Scientist: The starting design is a 93-residue minibinder against spermidine acetyltransferase.

Target: MIRLEAITKDNFQECIYLDIEEDQKKFVAANIYSIAGAYVALTNKDFIPMIYAIYYKDIMVGFIAMSYELENGAYYYDVYRFMIDKRYQNKGYGKEALQKALEIIRTYPHGKASVVKVIYTKDNLKAKKIYESIGFKDTGSVNSDGEIIAQLHL

Starting binder: SSMTDEERLEVLRELLDKIENMDDDDEILELIREVIEENKDPDLQRLLKAIEDIFVSSGADKKTVVAKFIKALIDILENGLFSSLFRKYRTVL

Computed backbone of the complex, before any changes:
């Protein structure tokens, strides 16, 4: 069973050493950068971060970072980083982790929102397939870098 | 707090520069703690205490890990969390 645990000083080092294949590094930033972003967000009050290590049977297999954000007068939840370590990919852990993350989001820990958003590049076919299998729908919009914006209604 | 974002950045840049020119982990930790004591701004304190925690809890390569974290903080503070630099590169499963 997949479980999510908050990032703490006790699991931080293992998390930053999680790794992906070299040809995948174009799809996700390093975990240390994503964790630094959470601290900056808290400092600047830009969004409320929710960052977790992903475990299967007491093995850390990945990392997921989420946020509660305000845009154009509406609050939403967002998944801003999500990775599974190369040793544990293709085992369904990404889908299970996202389902657990949605369970947390549906408790509205920082406030009500209508949607969860994800963003992925057009060529990231594995991410696209997993997000669609959970029920995320392409909004028809892209960000300033041409990445697909998809959402799931809460 | 009356401290500006640029003033916070300058503290972080100076800390990074000093750490990169040091080799002794005990001296680096003392520097981090000195900077924490010298700077009472609550927002900067949050970042400095995270820097201390990461240094203390890192096993090998304490200097390298903490320098990488400070560089990430500086980059994100300079470019913003809503910039394309931070918002790209989201998912590998």

How does it sit?

Colleague: Binder helices 3 and 4 cover a largely nonpolar helical face of the target, including Y33, A36, Y39 and V40. The binder's tail then extends along a groove, making backbone hydrogen bonds with target F27, A29, F82 and I84. All structures and binding effects here are computed, not measured.

Scientist: What does R to N at position 90 do?

Colleague: It ranks about the same, so the baseline stays. This tail residue loses its salt bridge to target D78, but keeps its backbone bonds to target F27 and F82 and gains a hydrogen bond to the backbone of target Y80. The salt bridge appears dispensable when such bonds are present.

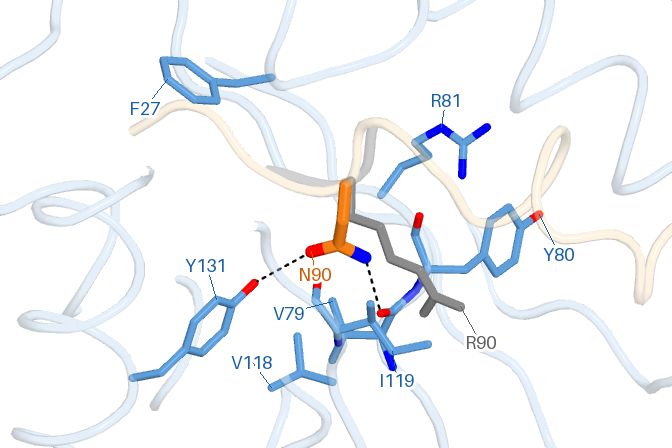
R to N at position 90 near target F27, V79 and Y80, with the old side chain gray, the new orange and target residues blue. Only one of the repeated predictions is pictured each time, with dashes for its possible hydrogen bonds; only those that persist from model to model count as bonds in the text.

Scientist: And R to K at position 46, L to F at 81 and Y to F at 89?

Colleague: That variant ranks lower. In helix 3, K46 only grazes target T43, where arginine packed against L42 and T43. Binder F81 keeps leucine's partners, while F89 loses the backbone pairing with target A29. Either loss could matter, but the mutations aren't separated.

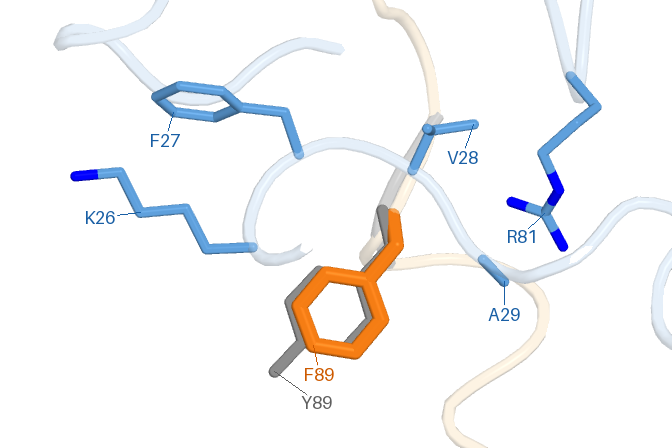
Y to F at position 89, beside target K26, F27, V28 and A29.

Scientist: What about S to N at position 58, A to Q at 72 and R to E at 90?

Colleague: The modelled interface deteriorates sharply, and no reliable pose emerges. Previously, binder S58 skimmed target Q13 and A72 rested on target Y33. Glutamate at 90 would bring negative charge near target D78, a plausible problem, though the other mutations may contribute.

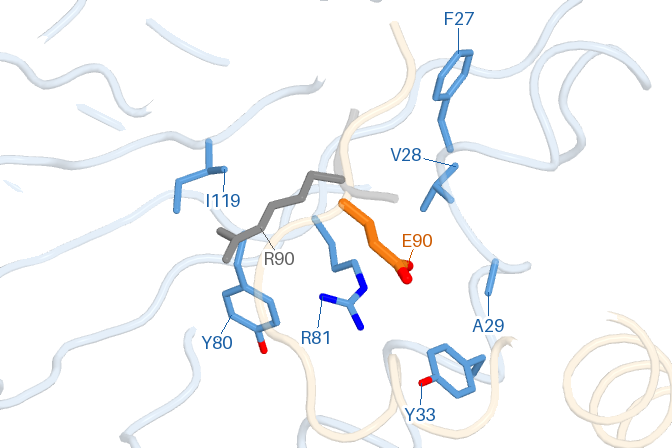
R to E at position 90, with target F27, Y80, R81 and I119.

Scientist: Suppose the only mutation is V to L at position 92.

Colleague: It is predicted to impair binding. The leucine keeps the tail's backbone bonds to target F82 and I84 and trades target Q24 for M83, but binder Y89 loses contacts with target A29 and R81. Its shape may disturb the neighboring stretch of tail.

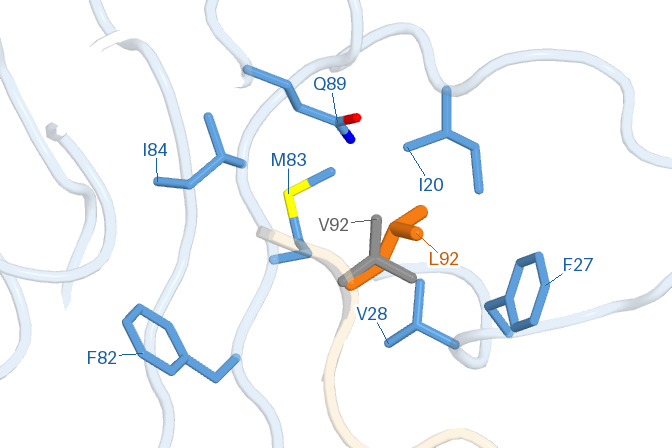
V to L at position 92, among target I20, F27, V28 and M83.

Scientist: How does L to R at position 73 fare?

Colleague: It ranks far lower, with no dependable pose. The leucine in helix 4 packs against target A36, and that nonpolar patch probably cannot accommodate a charge.

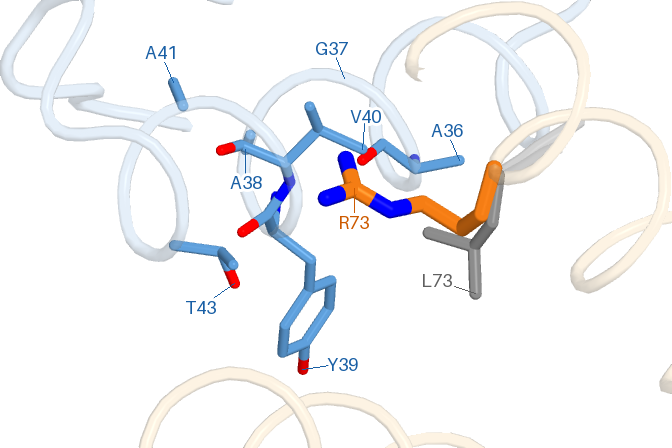
L to R at position 73, laid onto the earlier design's pose near target A36, Y39 and V40.

Scientist: Take F to Y at position 69, D to E at 75 and L to V at 93.

Colleague: Together they are predicted to impair binding greatly. In helix 4, Y69 loses target Y39, and E75 gives up aspartate's hydrogen bond to target Y33. At the tail's tip, the shorter V93 loses target M83 and K126. Both regions loosen, so no single mutation takes the blame.

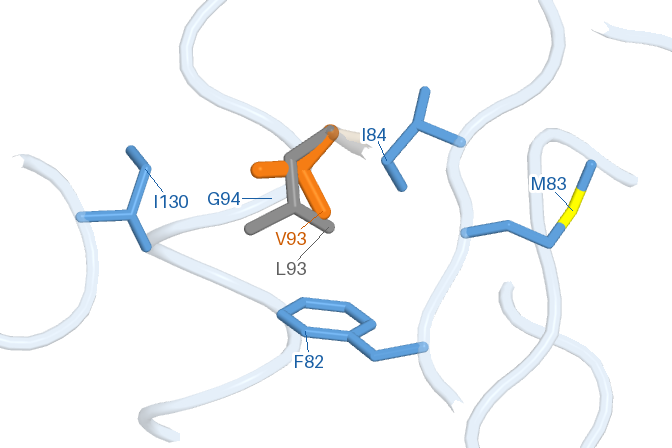
L to V at position 93, near target F82, M83, I84 and I130.

Scientist: And A to M at position 72 alone?

Colleague: The variant ranks much lower and finds no convincing pose. Alanine sits against the ring of target Y33. Methionine may fit awkwardly there, but without a pose the cause is uncertain.

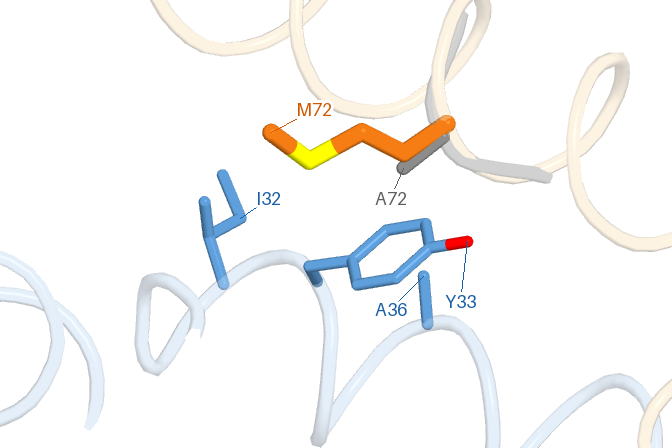
A to M at position 72, beside target I32, Y33 and A36.

Scientist: What happens with F to Y at position 69, F to L at 82 and R to K at 90?

Colleague: The modelled interface deteriorates severely, leaving no trustworthy pose. Binder F82 had packed against target D46, and R90 had anchored the tail beside target D78. Tyrosine at 69 again puts a hydroxyl on a nonpolar face, which makes it a suspect, but it isn't isolated.

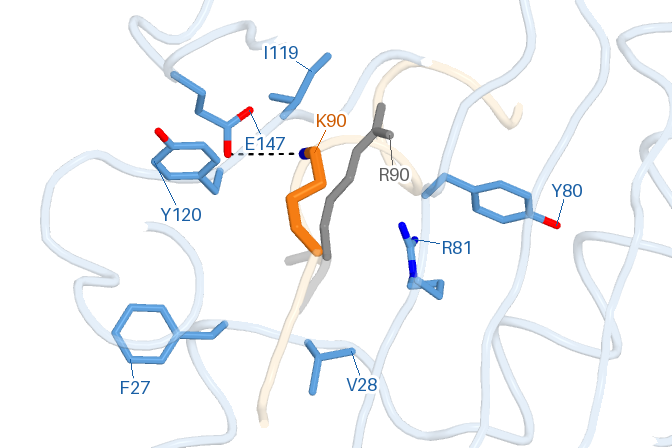
R to K at position 90, with target F27, Y80, R81 and I119.

Scientist: What about L to T at position 81?

Colleague: That is predicted to improve binding, and it becomes the baseline. In the loop after helix 4, threonine loses target G37 but still packs against V40, A41, D46 and F47, and adds a hydrogen bond to D46. Binder I76 now touches target G37, although binder L47 and R87 each lose a partner. A methyl plus a hydroxyl seems to suit this partly nonpolar, partly acidic patch.

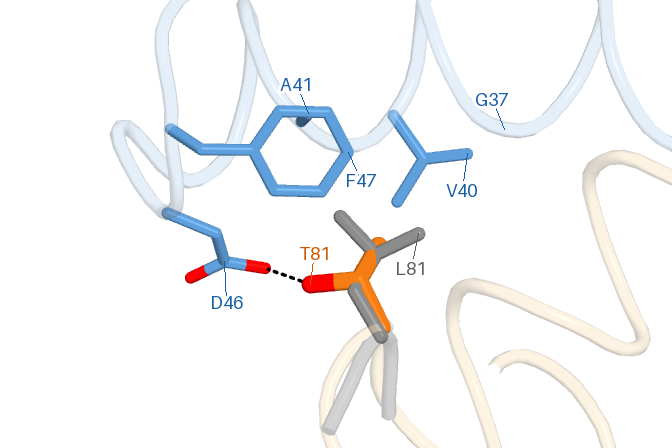
L to T at position 81, among target V40, A41, D46 and F47.

Scientist: From there, how about S to P at position 58, D to E at 75 and F to R at 86?

Colleague: The combination ranks lower. Binder P58 touches target D10, while E75 again loses the hydrogen bond to target Y33. In the tail, R86 gains salt bridges to target E69 and D78 but gives up phenylalanine's packing on Y33 and G37. The new charge pairs apparently don't offset the losses.

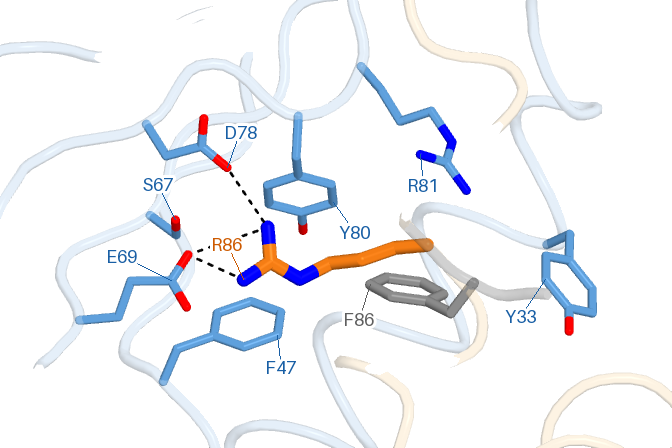
F to R at position 86, near target F47, E69, D78 and Y80.

Scientist: And K to D at position 68, K to E at 88 and R to H at 90?

Colleague: It ranks far below the baseline. Position 68 only brushes target I32 either way. Binder E88 sits near the like charge of target D145, and H90 exchanges all of arginine's contacts, backbone bonds included, for a hydrogen bond to target E147. Repulsion and a displaced tail could both contribute.

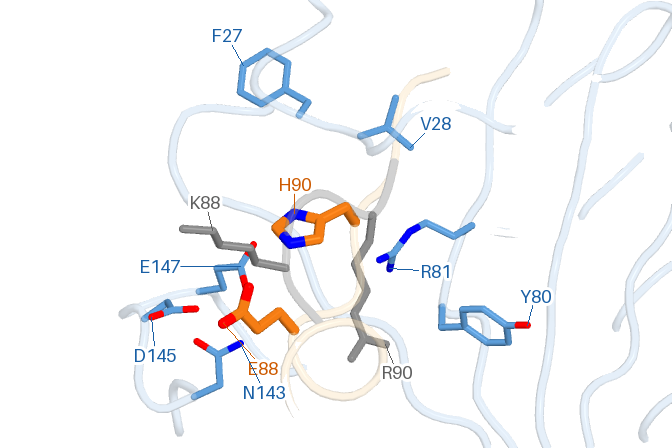
R to H at position 90 and K to E at 88, with target F27, R81, D145 and E147.

Scientist: What does L to I at position 93 do?

Colleague: Predicted binding is essentially unchanged, and leucine stays. Isoleucine packs against the same target F82, M83, I84 and I130 and keeps the backbone bond to K126, so either shape seems to fit.

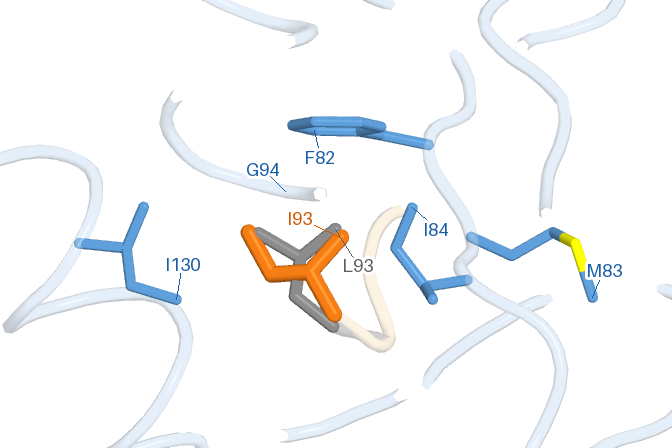
L to I at position 93, among target F82, M83, I84 and I130.

Scientist: And F to Y at position 86?

Colleague: The modelled interface deteriorates greatly. Phenylalanine lay against target Y33, G37, F47 and Y80, whereas tyrosine holds no stable contact. Binder I76 and T81 also lose packing. The added hydroxyl probably has no room or partner in that pocket.

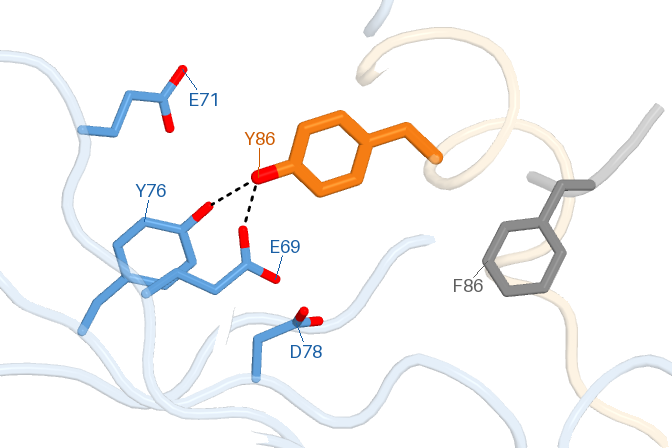
F to Y at position 86, with the old binder laid onto the new pose near target E69, E71, Y76 and D78.

Scientist: Consider F to L at position 69, A to V at 72 and R to A at 87.

Colleague: This variant ranks far lower, without a credible pose. It removes the ring lying on target I32, A36 and Y39, adds branching beside target Y33, and deletes a salt bridge to target E69. Their separate effects are unknown.

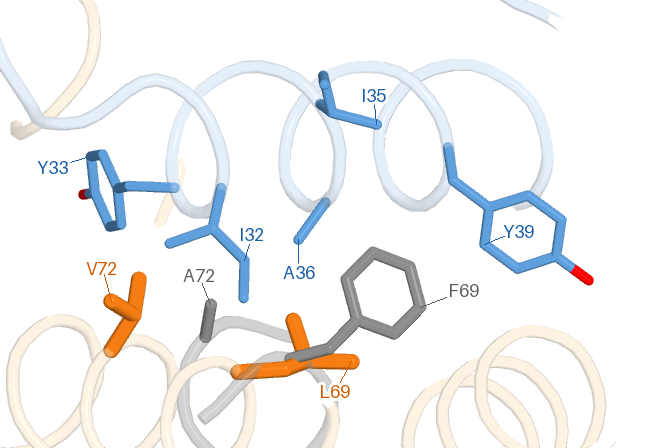
F to L at position 69 and A to V at 72, beside target I32, Y33, A36 and Y39.

Scientist: How about L to G at position 73, T to I at 81 and L to Y at 93?

Colleague: They are predicted to impair binding severely, and no pose is reliable. Glycine removes the side chain on target A36 and may weaken helix 4. Isoleucine lacks the hydroxyl for target D46, and tyrosine may crowd target F82 and I130. Any of these could be responsible.

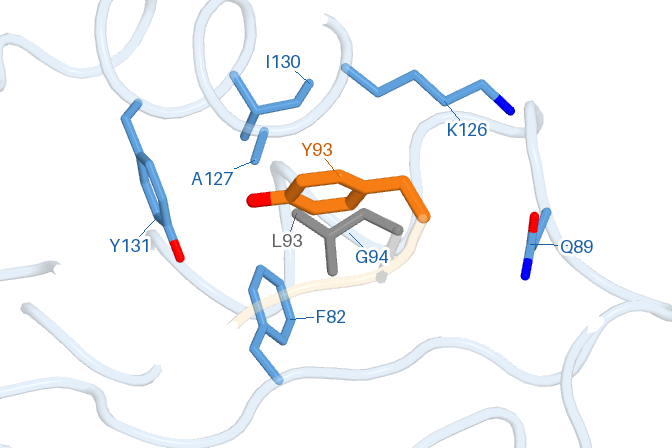
L to Y at position 93, near target F82, K126, A127 and I130.

Scientist: What about D to N at position 5, T to E at 64 and V to I at 65?

Colleague: The modelled interface improves, and all three mutations enter the baseline. In helix 1, N5 hydrogen-bonds to target N44, which aspartate scarcely reached. In helix 4, the larger I65 adds target Q13 to its packing on I16, while position 64 has no lasting contact before or after. Binder R8 also gains target T43, and F69 gains target F12. Closer contact at the edges may explain the result, though the credit can't be divided.

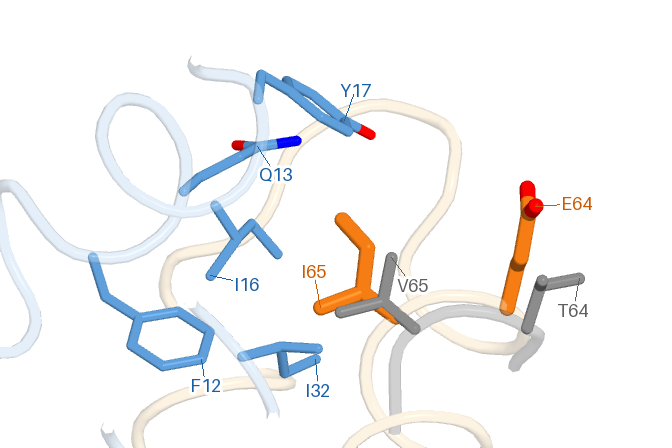
V to I at position 65 and T to E at 64, near target F12, Q13 and I16.

Scientist: And S to A at position 57, G to N at 59 and L to N at 93?

Colleague: The ranking holds level, so none is kept. Binder A57 loses serine's hydrogen bond to the backbone of target K9, and N59 keeps the backbone bond to target Q13. N93 gives up target M83 and I84 but hydrogen-bonds to the backbone of A127, which may compensate.

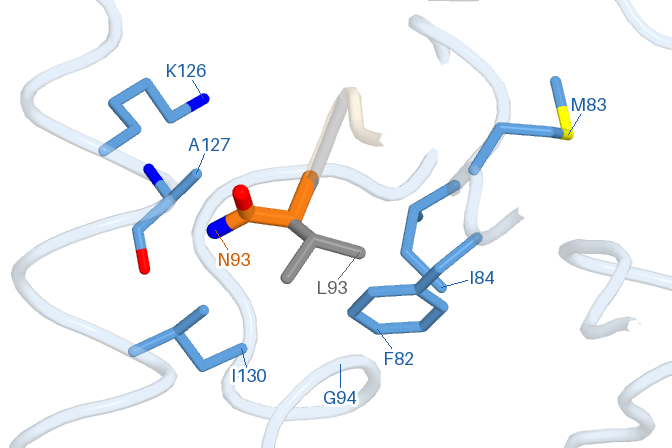
L to N at position 93, with target F82, K126, A127 and I130.

Scientist: What of S to A at position 57, A to H at 72 and V to R at 92?

Colleague: Predicted binding hardly shifts, and the baseline stands. A57 loses the same hydrogen bond. Binder H72 packs on target I32 and Y33, although binder D75 loses its hold on Y33. R92 keeps the backbone bonds and trades target I20 for a hydrogen bond to Q89, despite the like charge of nearby K126. Size alone therefore seems not to explain the earlier results at 72 or 92.

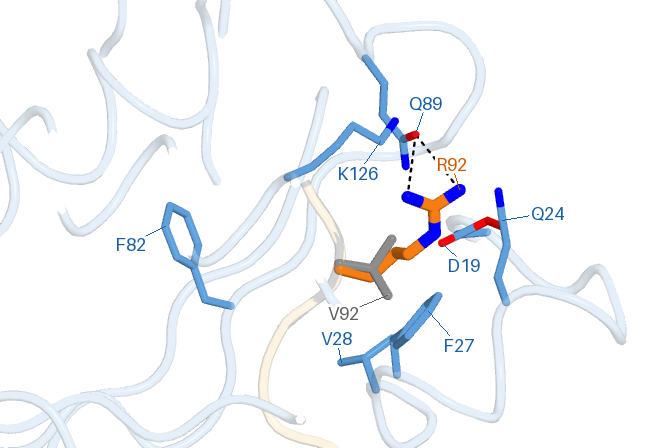
V to R at position 92, near target Q24, F27, Q89 and K126.

Scientist: Which design comes out best overall?

Colleague: The one with L to T at position 81, D to N at 5, T to E at 64 and V to I at 65. It ranks far higher than the start, with a confidently predicted interface.

Final binder: SSMTNEERLEVLRELLDKIENMDDDDEILELIREVIEENKDPDLQRLLKAIEDIFVSSGADKKEIVAKFIKALIDILENGTFSSLFRKYRTVL

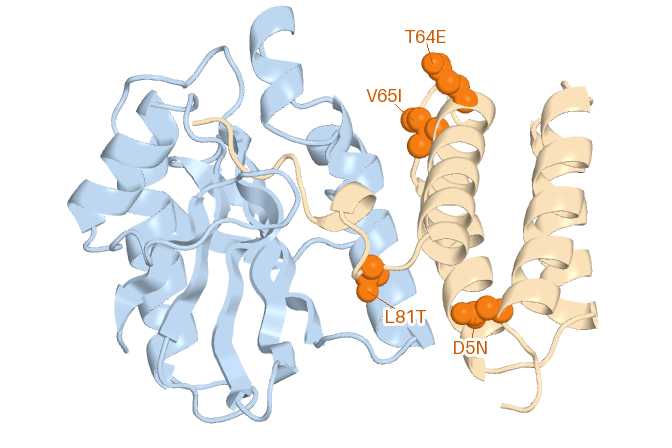
The whole final complex, with the target pale blue, the binder pale orange and side chains that differ from the start as orange spheres.

Scientist: So what does this target want from a binder?

Colleague: The predictions favor nonpolar binder residues F69, L73 and I76 over the target's helical face, F86 in the pocket by target F47 and Y80, and a tail whose backbone pairs with the target at positions 89 to 92. Binder position 81 does best with threonine bonding to target D46, and N5, E64 and I65 are favored as a set. In the binder's tail, position 90 accepts arginine or asparagine, and 93 leucine or isoleucine.

The clearest things to avoid in the binder are arginine at 73, methionine at 72, tyrosine at 86 and leucine at 92. Tyrosine at 69, glutamate at 75 and acidic residues at 88 or 90 are also suspect, though they appear only alongside other mutations.